# Recognizing the charged loops of a translation elongation factor-like protein

Covering a charged side chain displaces the water around it, and a binder must repay that cost with well-placed partners. This site on a translation elongation factor-like protein poses that problem to an antibody Fv: its loops set carboxylates and a lysine among isoleucines, a tyrosine and a histidine. All structures here are computed, and every effect on binding is a judgment drawn from the predicted interface, not a measurement.

Target sequence: MANTKLGTITHYYDKIGVGVVDVLAPIKVGDKVKITGSNEFEQEITSMQIEHENIDTAKKGDQVGLKIDQSVKEGDELYKIK

Starting antibody: VH: QVQLQQSGADLVRPGASVKLSCTASGFTIIKSYIHWVKQRPEQGLEWIGRIRPSDGDTKYAPKFQDKATLTADTSSNTAYLQLSSLTSEDTAVYYCGRGGAFSSWGQGTTLTVSS VL: DIVMTQSQKLMSTSVGDRVSITCKASQIVGYDLAWYQQKPGQSPKPLIYLAFIRHTGVPDRFTGSGSGTDFTLTINNVQSDDLADYFCLQYNNKPKTFGAGTKLELK

The two are predicted to dock like this:
């Protein structure tokens, strides 16, 4: 019923559209997600980085940089929709 | 603070193998990615590959796929670059670095391959 | 592989001048571009990451700009201590690739 919570945004670099996310469940490039909180929208995860290293998958406990399609704020949440 | 200490200069014969080390202080490599670069005056800087020490996952530049082997020992906080079947083309300075944008660099290890 | 081109191999300048060093990628790399300073016999020193963000301790007279394929490192008020090689790195795609460098020297 409820979508899986993937993580929480802890910082947003608005000039480049990158959100830093504390990962709570696995995220893969290609996943479709819903972001909720200060804004609400859906997007595909097109890239992820840990320490400026492009990665294909993130695990619980990772802190990743994600390309975020619209403005977000600290505390906004990501949910898996596929 | 954050430092990457590399092993000392090495002189080796063609055909041999060598294992270069990179020991971190000020952070734990298990939470990071360690990258390696080769530098030669005429060829510049070339990315060799990287390792994720937490699970040993590696990626290599195609040019180094059959030349380099990356390993890590999280208990000693040390990453390793092994180079096999050495030739004069392997004579270079080798650097390790933290993260994909090399936020920290080791001091470099000079490898000389000479008959 | 993404080719990183620094069109000027050598640049001569004077103390107090403004210098711009360019780096062009053969494919779009977004903001995944870094700049380094290297002096003879030393390891590279990080200057800029994400095309425009300075590393800790880097003076604000060093600025990075650009995105996509065209990038510039600008050094304002050049000092004698700025004599070095400067090179870029794209870290968007593997293999990661470096520019060949631009040597900065004083006239």
């Amino acid at each position: 019923m409820a979508n899986t919570k993937l993580g929480t945004i802890t910082h947003y670099y608005d000039k480049i559209g990158v959100g830093v996310v504390d990962v709570l469940a696995p995220i893969k490039v290609g996943d479709k997600v819903k972001i909720t909180g200060s804004n609400e929208f859906e997007q595909e995860i097109t890239s992820m980085q840990i320490e400026h290293e492009n990665i294909d998958t993130a695990k619980k406990g990772d802190q990743v940089g994600l390309k975020i399609d619209q403005s977000v704020k600290e505390g906004d949440e990501l949910y898996k929709i596929k | 603070q954050v430092q990457l200490q590399q092993s000392g200069a090495d002189l080796v014969r063609p055909g041999a193998s060598v294992k270069l080390s990179c020991t971190a202080s000020g952070f734990t490599i298990i939470k990071s990615y360690i990258h390696w670069v080769k530098q030669r005056p005429e060829q510049g800087l070339e990315w060799i590959g990287r390792i994720r020490p937490s699970d040993g996952d590696t990626k290599y530049a195609p040019k180094f796929q059959d030349k380099a082997t990356l390993t890590a020992d999280t208990s000693s906080n040390t990453a390793y670059l092994q180079l096999s079947s050495l030739t004069s083309e392997d004579t270079a300075v080798y650097y390790c670095g933290r993260g994909g944008a090399f936020s920290s660099w080791g001091q470099g290890t000079t490898l000389t391959v000479s008959s | 592989d993404i080719v990183m081109t620094q069109s000027q191999k050598l640049m001569s300048t004077s103390v107090g001048d403004r210098v711009s060093i360019t780096c062009k990628a053969s494919q779009i790399v977004g903001y995944d571009l870094a700049w380094y300073q290297q002096k003879p016999g030393q390891s590279p020193k990080p200057l800029i990451y994400l095309a425009f963000i300075r590393h800790t301790g880097v003076p604000d007279r060093f600025t990075g700009s650009g995105s996509g394929t065209d990038f510039t490192l600008t050094i304002n008020n050049v000092q004698s201590d700025d004599l070095a090689d400067y090179f870029c790195l794209q870290y968007n795609n593997k293999p990661k690739t470096f520019g060949a460098g631009t040597k900065l020297e004083l006239k």

Antibody residues are marked HC (heavy chain) or LC (light chain) and numbered sequentially along each chain. Unmarked residues belong to the target.

In the starting model, HC S32, HC R98 and the backbone of HC G100 engage E51, while HC H35, HC R50, LC K94 and LC K96 surround E53. Both chains lie against H52, and the light chain reaches across to K15 and I16.

## Tyrosines beside the target's isoleucines and histidine

Round 1 pairs HC Y33R with LC Y91N. The heavy-chain tyrosine, in CDR-H1, rests on I50, E53 and I55, and the light-chain one, in CDR-L3, on H52. The variant scores far below the starting design. No reliable pose emerges, so lost ring packing is only a plausible explanation.

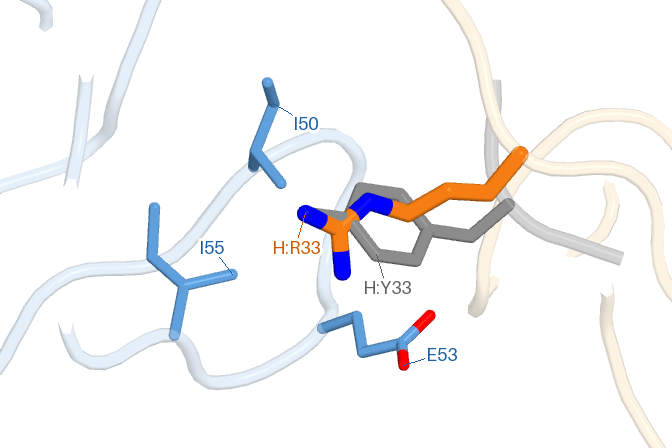
HC Y33R beside target I50, E53 and I55, with the old side chain gray, the new one orange and target residues blue. The close-ups each come from a single predicted structure, whose polar contacts are dashed; the text counts only contacts that most of the models share.

Round 2 shortens the same heavy-chain residue with HC Y33A and adds LC Y31R, replacing a CDR-L1 ring that lies on I16. This is a much poorer predicted binder than the start, and its placement is uncertain. Alanine's small size and arginine's charge may both be ill suited to covering isoleucines.

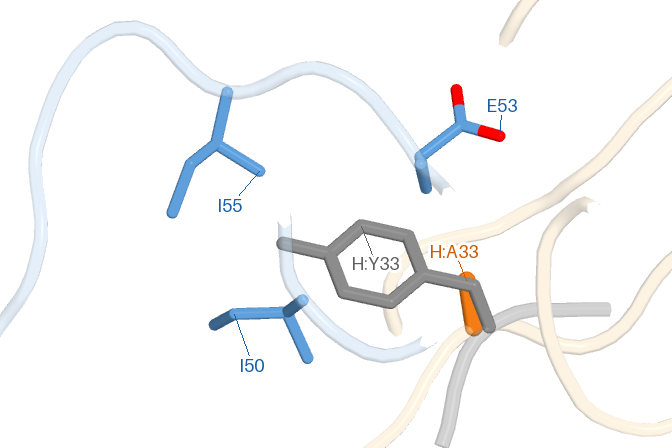
HC Y33A with target I50, E53 and I55.

## The Y13–I16 loop and the D62 edge

Round 3 introduces HC S54R in CDR-H2, where serine only grazes K59, and LC I53Y in CDR-L2, where isoleucine has no lasting contact. The pair scores above the start and is carried forward. HC R54 forms a salt bridge with D62 despite the nearby positive charge of K59. LC Y53 lies against Y13 and K15 and hydrogen-bonds to the K15 backbone, while LC Y49 and LC L50 now engage Y13. Broader coverage at either edge may outweigh the hydrogen bonds lost at E53 and Q49.

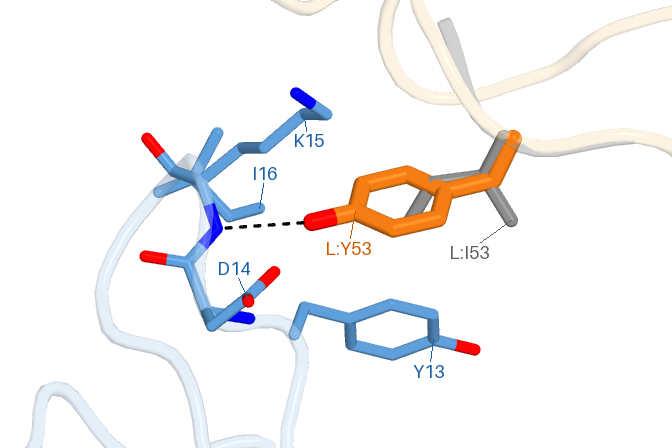
LC I53Y near target Y13, K15 and I16, with the old binder laid onto the new pose.

In round 4, LC Y31D and LC Y53K replace the tyrosines covering I16 and the Y13–K15 surface, respectively. The result falls far below the best design so far, with no dependable structure. These positions probably need surface for packing more than they need charge, and the new lysine could repel K15.

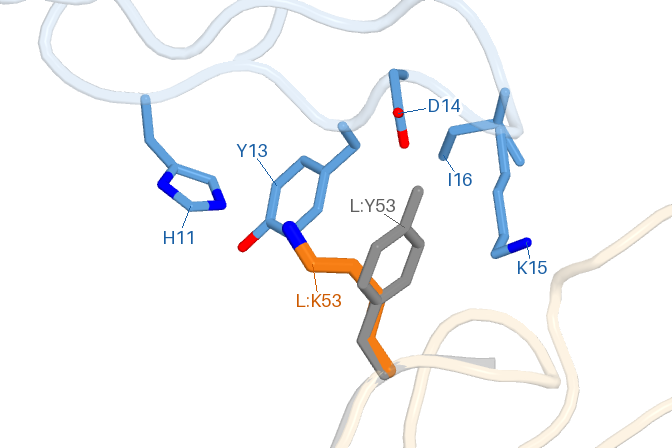
LC Y53K laid onto the earlier pose, near target Y13, D14, K15 and I16.

Round 5 changes the same tyrosines through LC Y31D and LC Y53A, and adds LC Y49W at a framework residue whose ring and hydroxyl meet Y13. It is a far poorer predicted binder than the best design so far. Its pose is unresolved, but the mutations plausibly dismantle the surface that fits this loop.

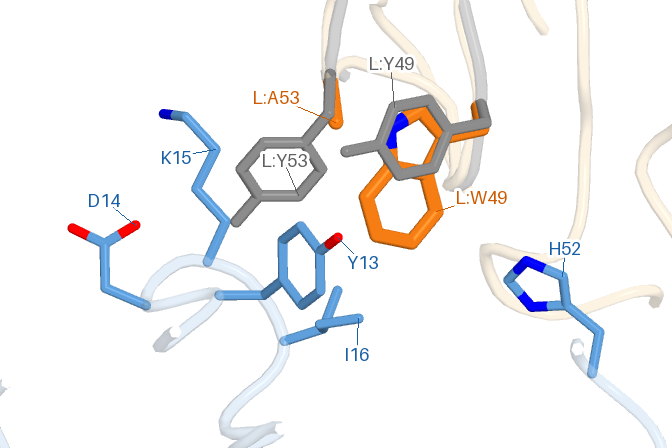
LC Y53A and LC Y49W laid onto the earlier pose, near target Y13, K15, I16 and H52.

## Around E51, H52 and the neighboring loop

Round 6 combines HC Y33N with HC G100Y in CDR-H3. By now the old tyrosine rests on I50 and E53, and both positions make backbone hydrogen bonds with E51. The variant scores about level with the best design so far and is not kept. HC N33 lies against E51, while HC Y100 retains a backbone hydrogen bond and covers E51 and H52. The E51 salt bridge from HC R98 disappears, but HC R52 gains one with E53. The new ring may compensate for the one removed.

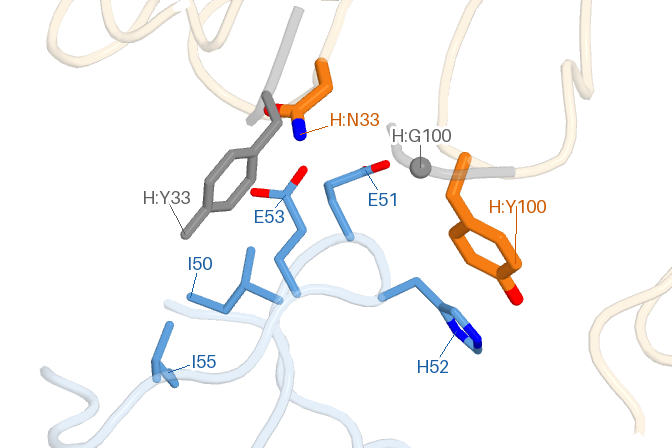
HC Y33N and HC G100Y with target I50, E51, H52, E53 and I55.

Round 7 makes LC L50S and LC Y53K in CDR-L2. The leucine spans Y13, I16 and H52, and the tyrosine meets Y13 and K15. This design scores below the best so far and cannot be placed reliably. Polar replacements probably leave the nonpolar surface between the target's loops poorly covered.

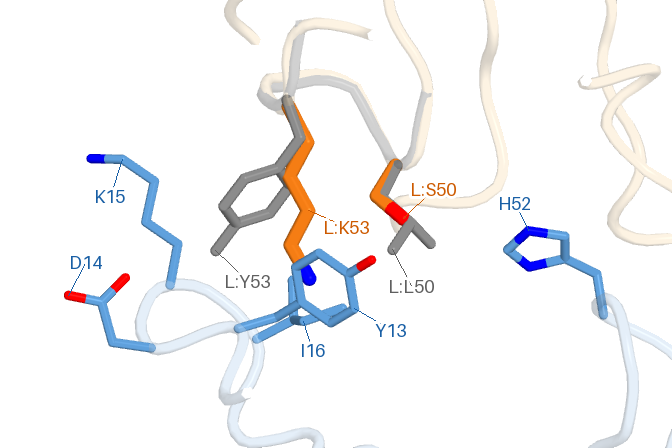
LC Y53K and LC L50S laid onto the earlier pose, near target Y13, K15, I16 and H52.

In round 8, HC S32D and HC G100I alter hydrogen-bond partners of E51, while LC F52V removes a CDR-L2 ring from K15 and I16. A poorer predicted binder results. The pose shifts: HC I100 presses against E51 and H52 without glycine's backbone bond, HC D32 disengages, and LC V52 reaches only K15. An aspartate is probably a poor neighbor for E51, although the branched isoleucine could also disturb the fit.

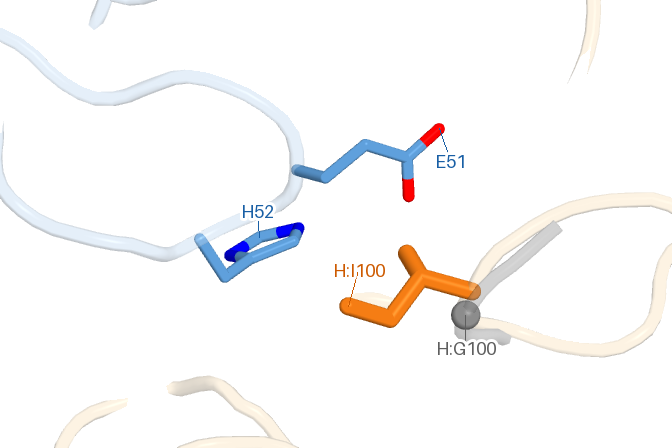
HC G100I beside target E51 and H52, with the old binder laid onto the new pose.

Round 9 changes CDR-H3 through HC R98L and HC G99E. The arginine forms a salt bridge with E51, which the glycine merely brushes. The variant scores below the best design so far. HC L98 has no persistent contact, HC E99 puts negative charge beside E51, and the surrounding hydrogen bonds to E51 are lost. Exchanging attraction for repulsion is the likely cost.

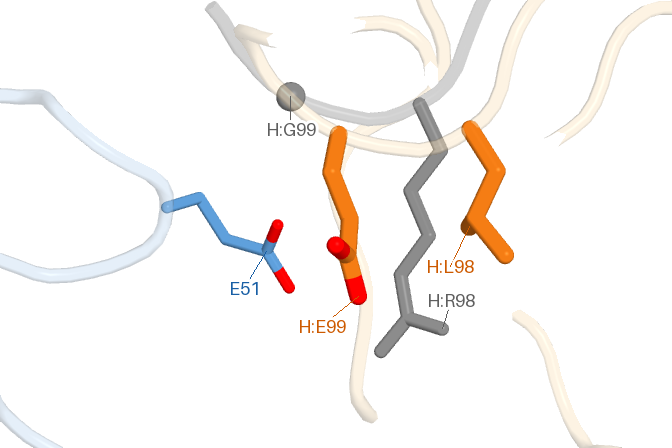
HC G99E and HC R98L beside target E51.

Round 10 tries LC Y31A over I16 and LC Y53H over Y13 and K15. Predicted binding is far poorer than for the best design so far, and no trustworthy pose is available. Histidine preserves a ring, but it may be too small or polar, or unable to offset the missing cover on I16.

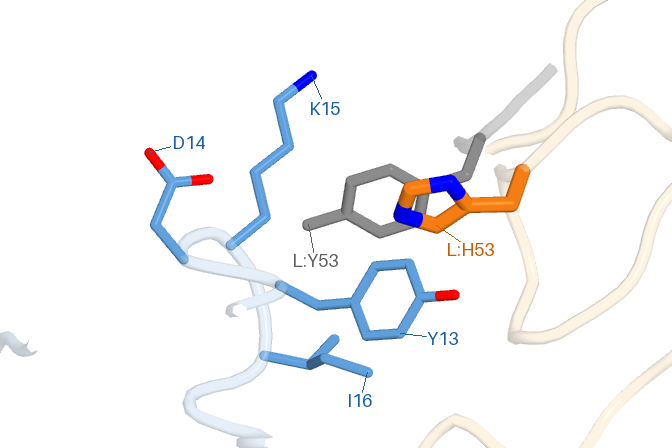
LC Y53H with target Y13, D14, K15 and I16.

Round 11 joins HC D55N, at a CDR-H2 position without regular target contact, to HC A101S, where a CDR-H3 alanine rests on H52. The variant is a better predicted binder and becomes the best design so far. HC N55 remains unengaged, HC S101 only skims H52, and HC R50 regains packing against E53. These contacts do not clearly explain the gain.

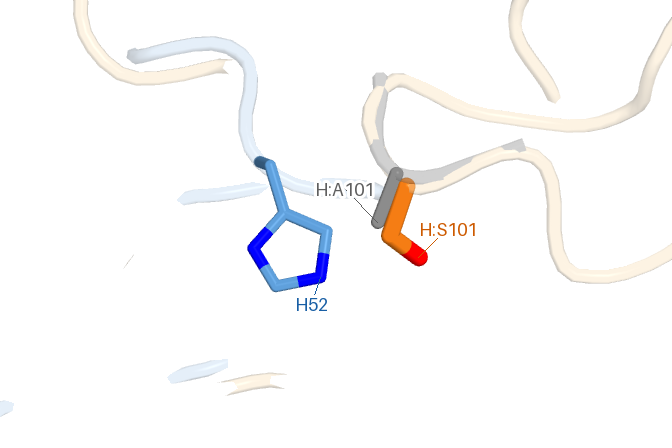
HC A101S beside target H52.

## The surface between I16 and H52

Round 12 makes HC R98Y at the salt bridge to E51, LC Y31G over I16, and LC L50Y against Y13, I16 and H52. It scores below the best design so far. LC Y50 extends to V18 and hydrogen-bonds to Q49, but LC G31 hardly reaches I16, and HC Y98 offers E51 a neutral hydrogen-bond donor. The added contacts apparently cannot repay the lost charge pairing and cover.

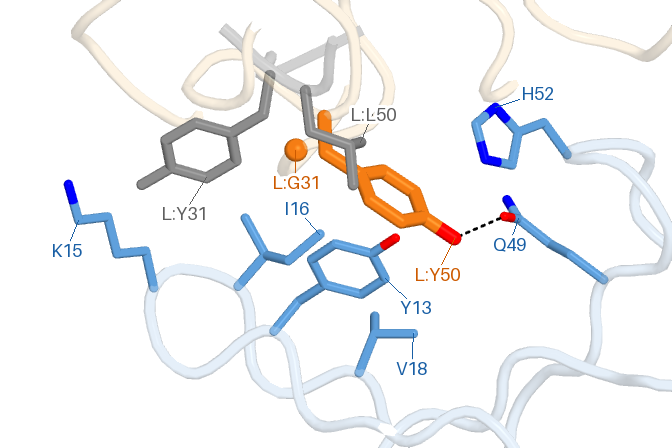
LC L50Y and LC Y31G with target Y13, I16, V18, Q49 and H52.

Round 13 revisits those light-chain contacts with LC Y31F and LC L50V. Predicted binding is essentially unchanged, and the best design so far stands. Both new residues lie on I16, although valine no longer reaches Y13 or H52, and LC Y53 loses its hydrogen bond to K15. This suggests that nonpolar contact with I16 matters more than the hydroxyl of LC Y31.

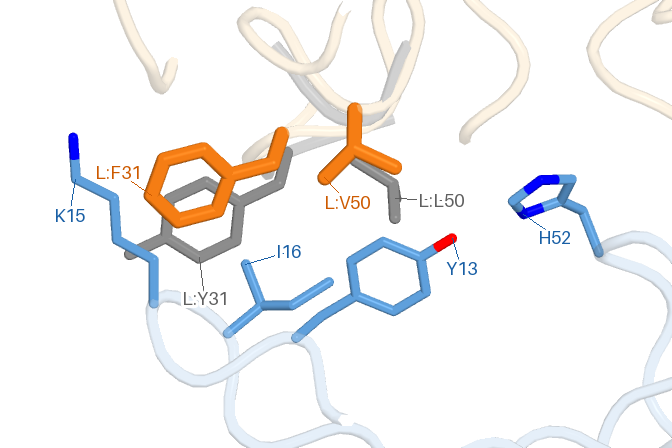
LC L50V and LC Y31F with target Y13, K15, I16 and H52.

## The surroundings of E53

Round 14 pairs HC Y33F, at the ring on I50 and E53, with LC N93S, at a CDR-L3 position lacking stable contact. The variant scores on a par with the best design so far and is set aside. HC F33 keeps the packing and the backbone bond to E51 and also reaches I55, while LC S93 stays unengaged. This hydroxyl, too, appears dispensable.

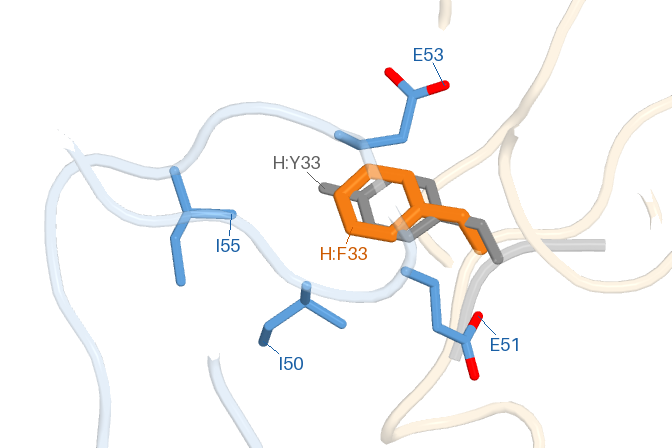
HC Y33F with target I50, E51, E53 and I55.

In round 15, HC S32K replaces a hydrogen-bond partner of E51, and HC R50A replaces the CDR-H2 arginine paired with E53. The result scores far below the best design so far. HC K32 forms a salt bridge with E51, but HC A50 loses touch with the target and HC Y33 loses its backbone bond. A new ion pair at E51 probably cannot replace the arginine at E53, though the longer lysine may carry its own cost.

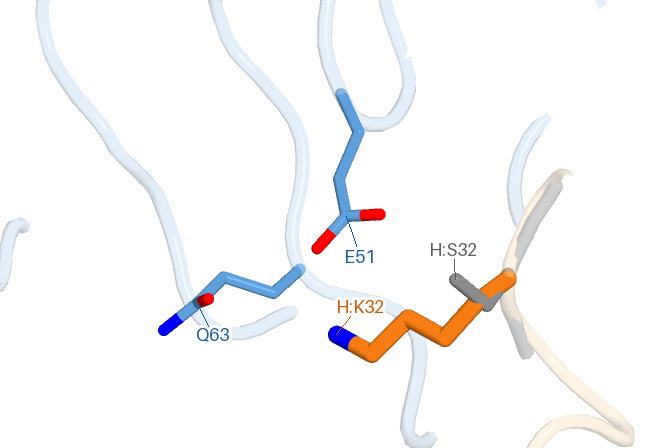
HC S32K near target E51 and Q63.

Round 16 combines HC Y33F, over I50 and E53, with LC F52L, against K15, and LC K94D, at a CDR-L3 salt bridge to E53. This is a better predicted binder than the best design so far, and all three mutations are kept. HC F33 again reaches I55, LC L52 still meets K15, and HC H35 gains packing and a hydrogen bond with E53. Yet LC D94 puts like charge near E53, so the contacts explain the outcome poorly. Round 14 included HC Y33F without a gain, which suggests a role for the light-chain mutations or the combination.

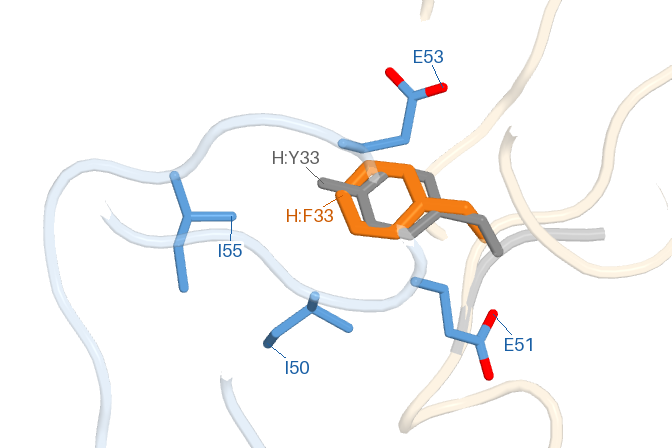
HC Y33F among target I50, E51, E53 and I55.

## The interface as a whole

The round 16 design is the best overall. It carries HC Y33F, HC S54R, HC D55N, HC A101S, LC F52L, LC I53Y and LC K94D. It scores far above the start, although its interface is predicted with only moderate confidence.

Final antibody: VH: QVQLQQSGADLVRPGASVKLSCTASGFTIIKSFIHWVKQRPEQGLEWIGRIRPRNGDTKYAPKFQDKATLTADTSSNTAYLQLSSLTSEDTAVYYCGRGGSFSSWGQGTTLTVSS VL: DIVMTQSQKLMSTSVGDRVSITCKASQIVGYDLAWYQQKPGQSPKPLIYLALYRHTGVPDRFTGSGSGTDFTLTINNVQSDDLADYFCLQYNNDPKTFGAGTKLELK

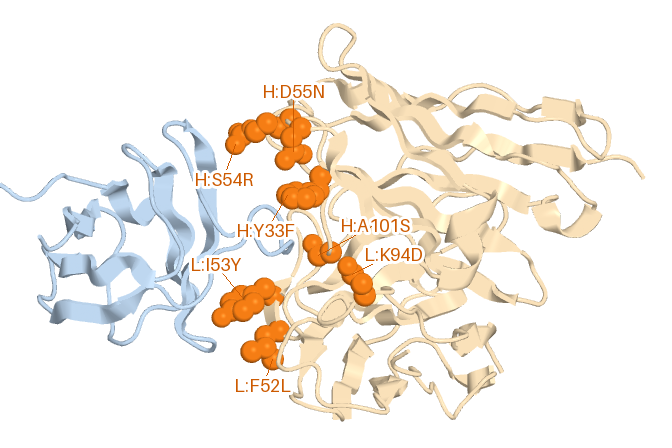
The final complex, with the target pale blue, the binder pale orange and side chains that differ from the start as orange spheres.

Because mutations always come in groups, preferences at individual positions are inferences. The predictions favor arginines facing the target's carboxylates: HC R98 at E51, HC R50 at E53 and HC R54 at D62. Small residues, HC S32 and HC G100, supply hydrogen bonds to E51. Not every salt bridge appears necessary, since LC D94 is accommodated while HC R50 and LC K96 pair with E53.

Around these charges, the predictions favor uncharged packing surfaces. Phenylalanine or tyrosine suits HC position 33 over I50 and E53, and LC position 31 over I16. Tyrosines at LC positions 49 and 53 cover Y13, and LC Y91 lies on H52. Leucine or valine serves at LC position 50, and leucine or phenylalanine at LC position 52.

The predictions disfavor placing acids beside E51, removing the arginines paired with E51 and E53, and trading the rings at HC position 33 or LC positions 31 and 53 for small or charged side chains.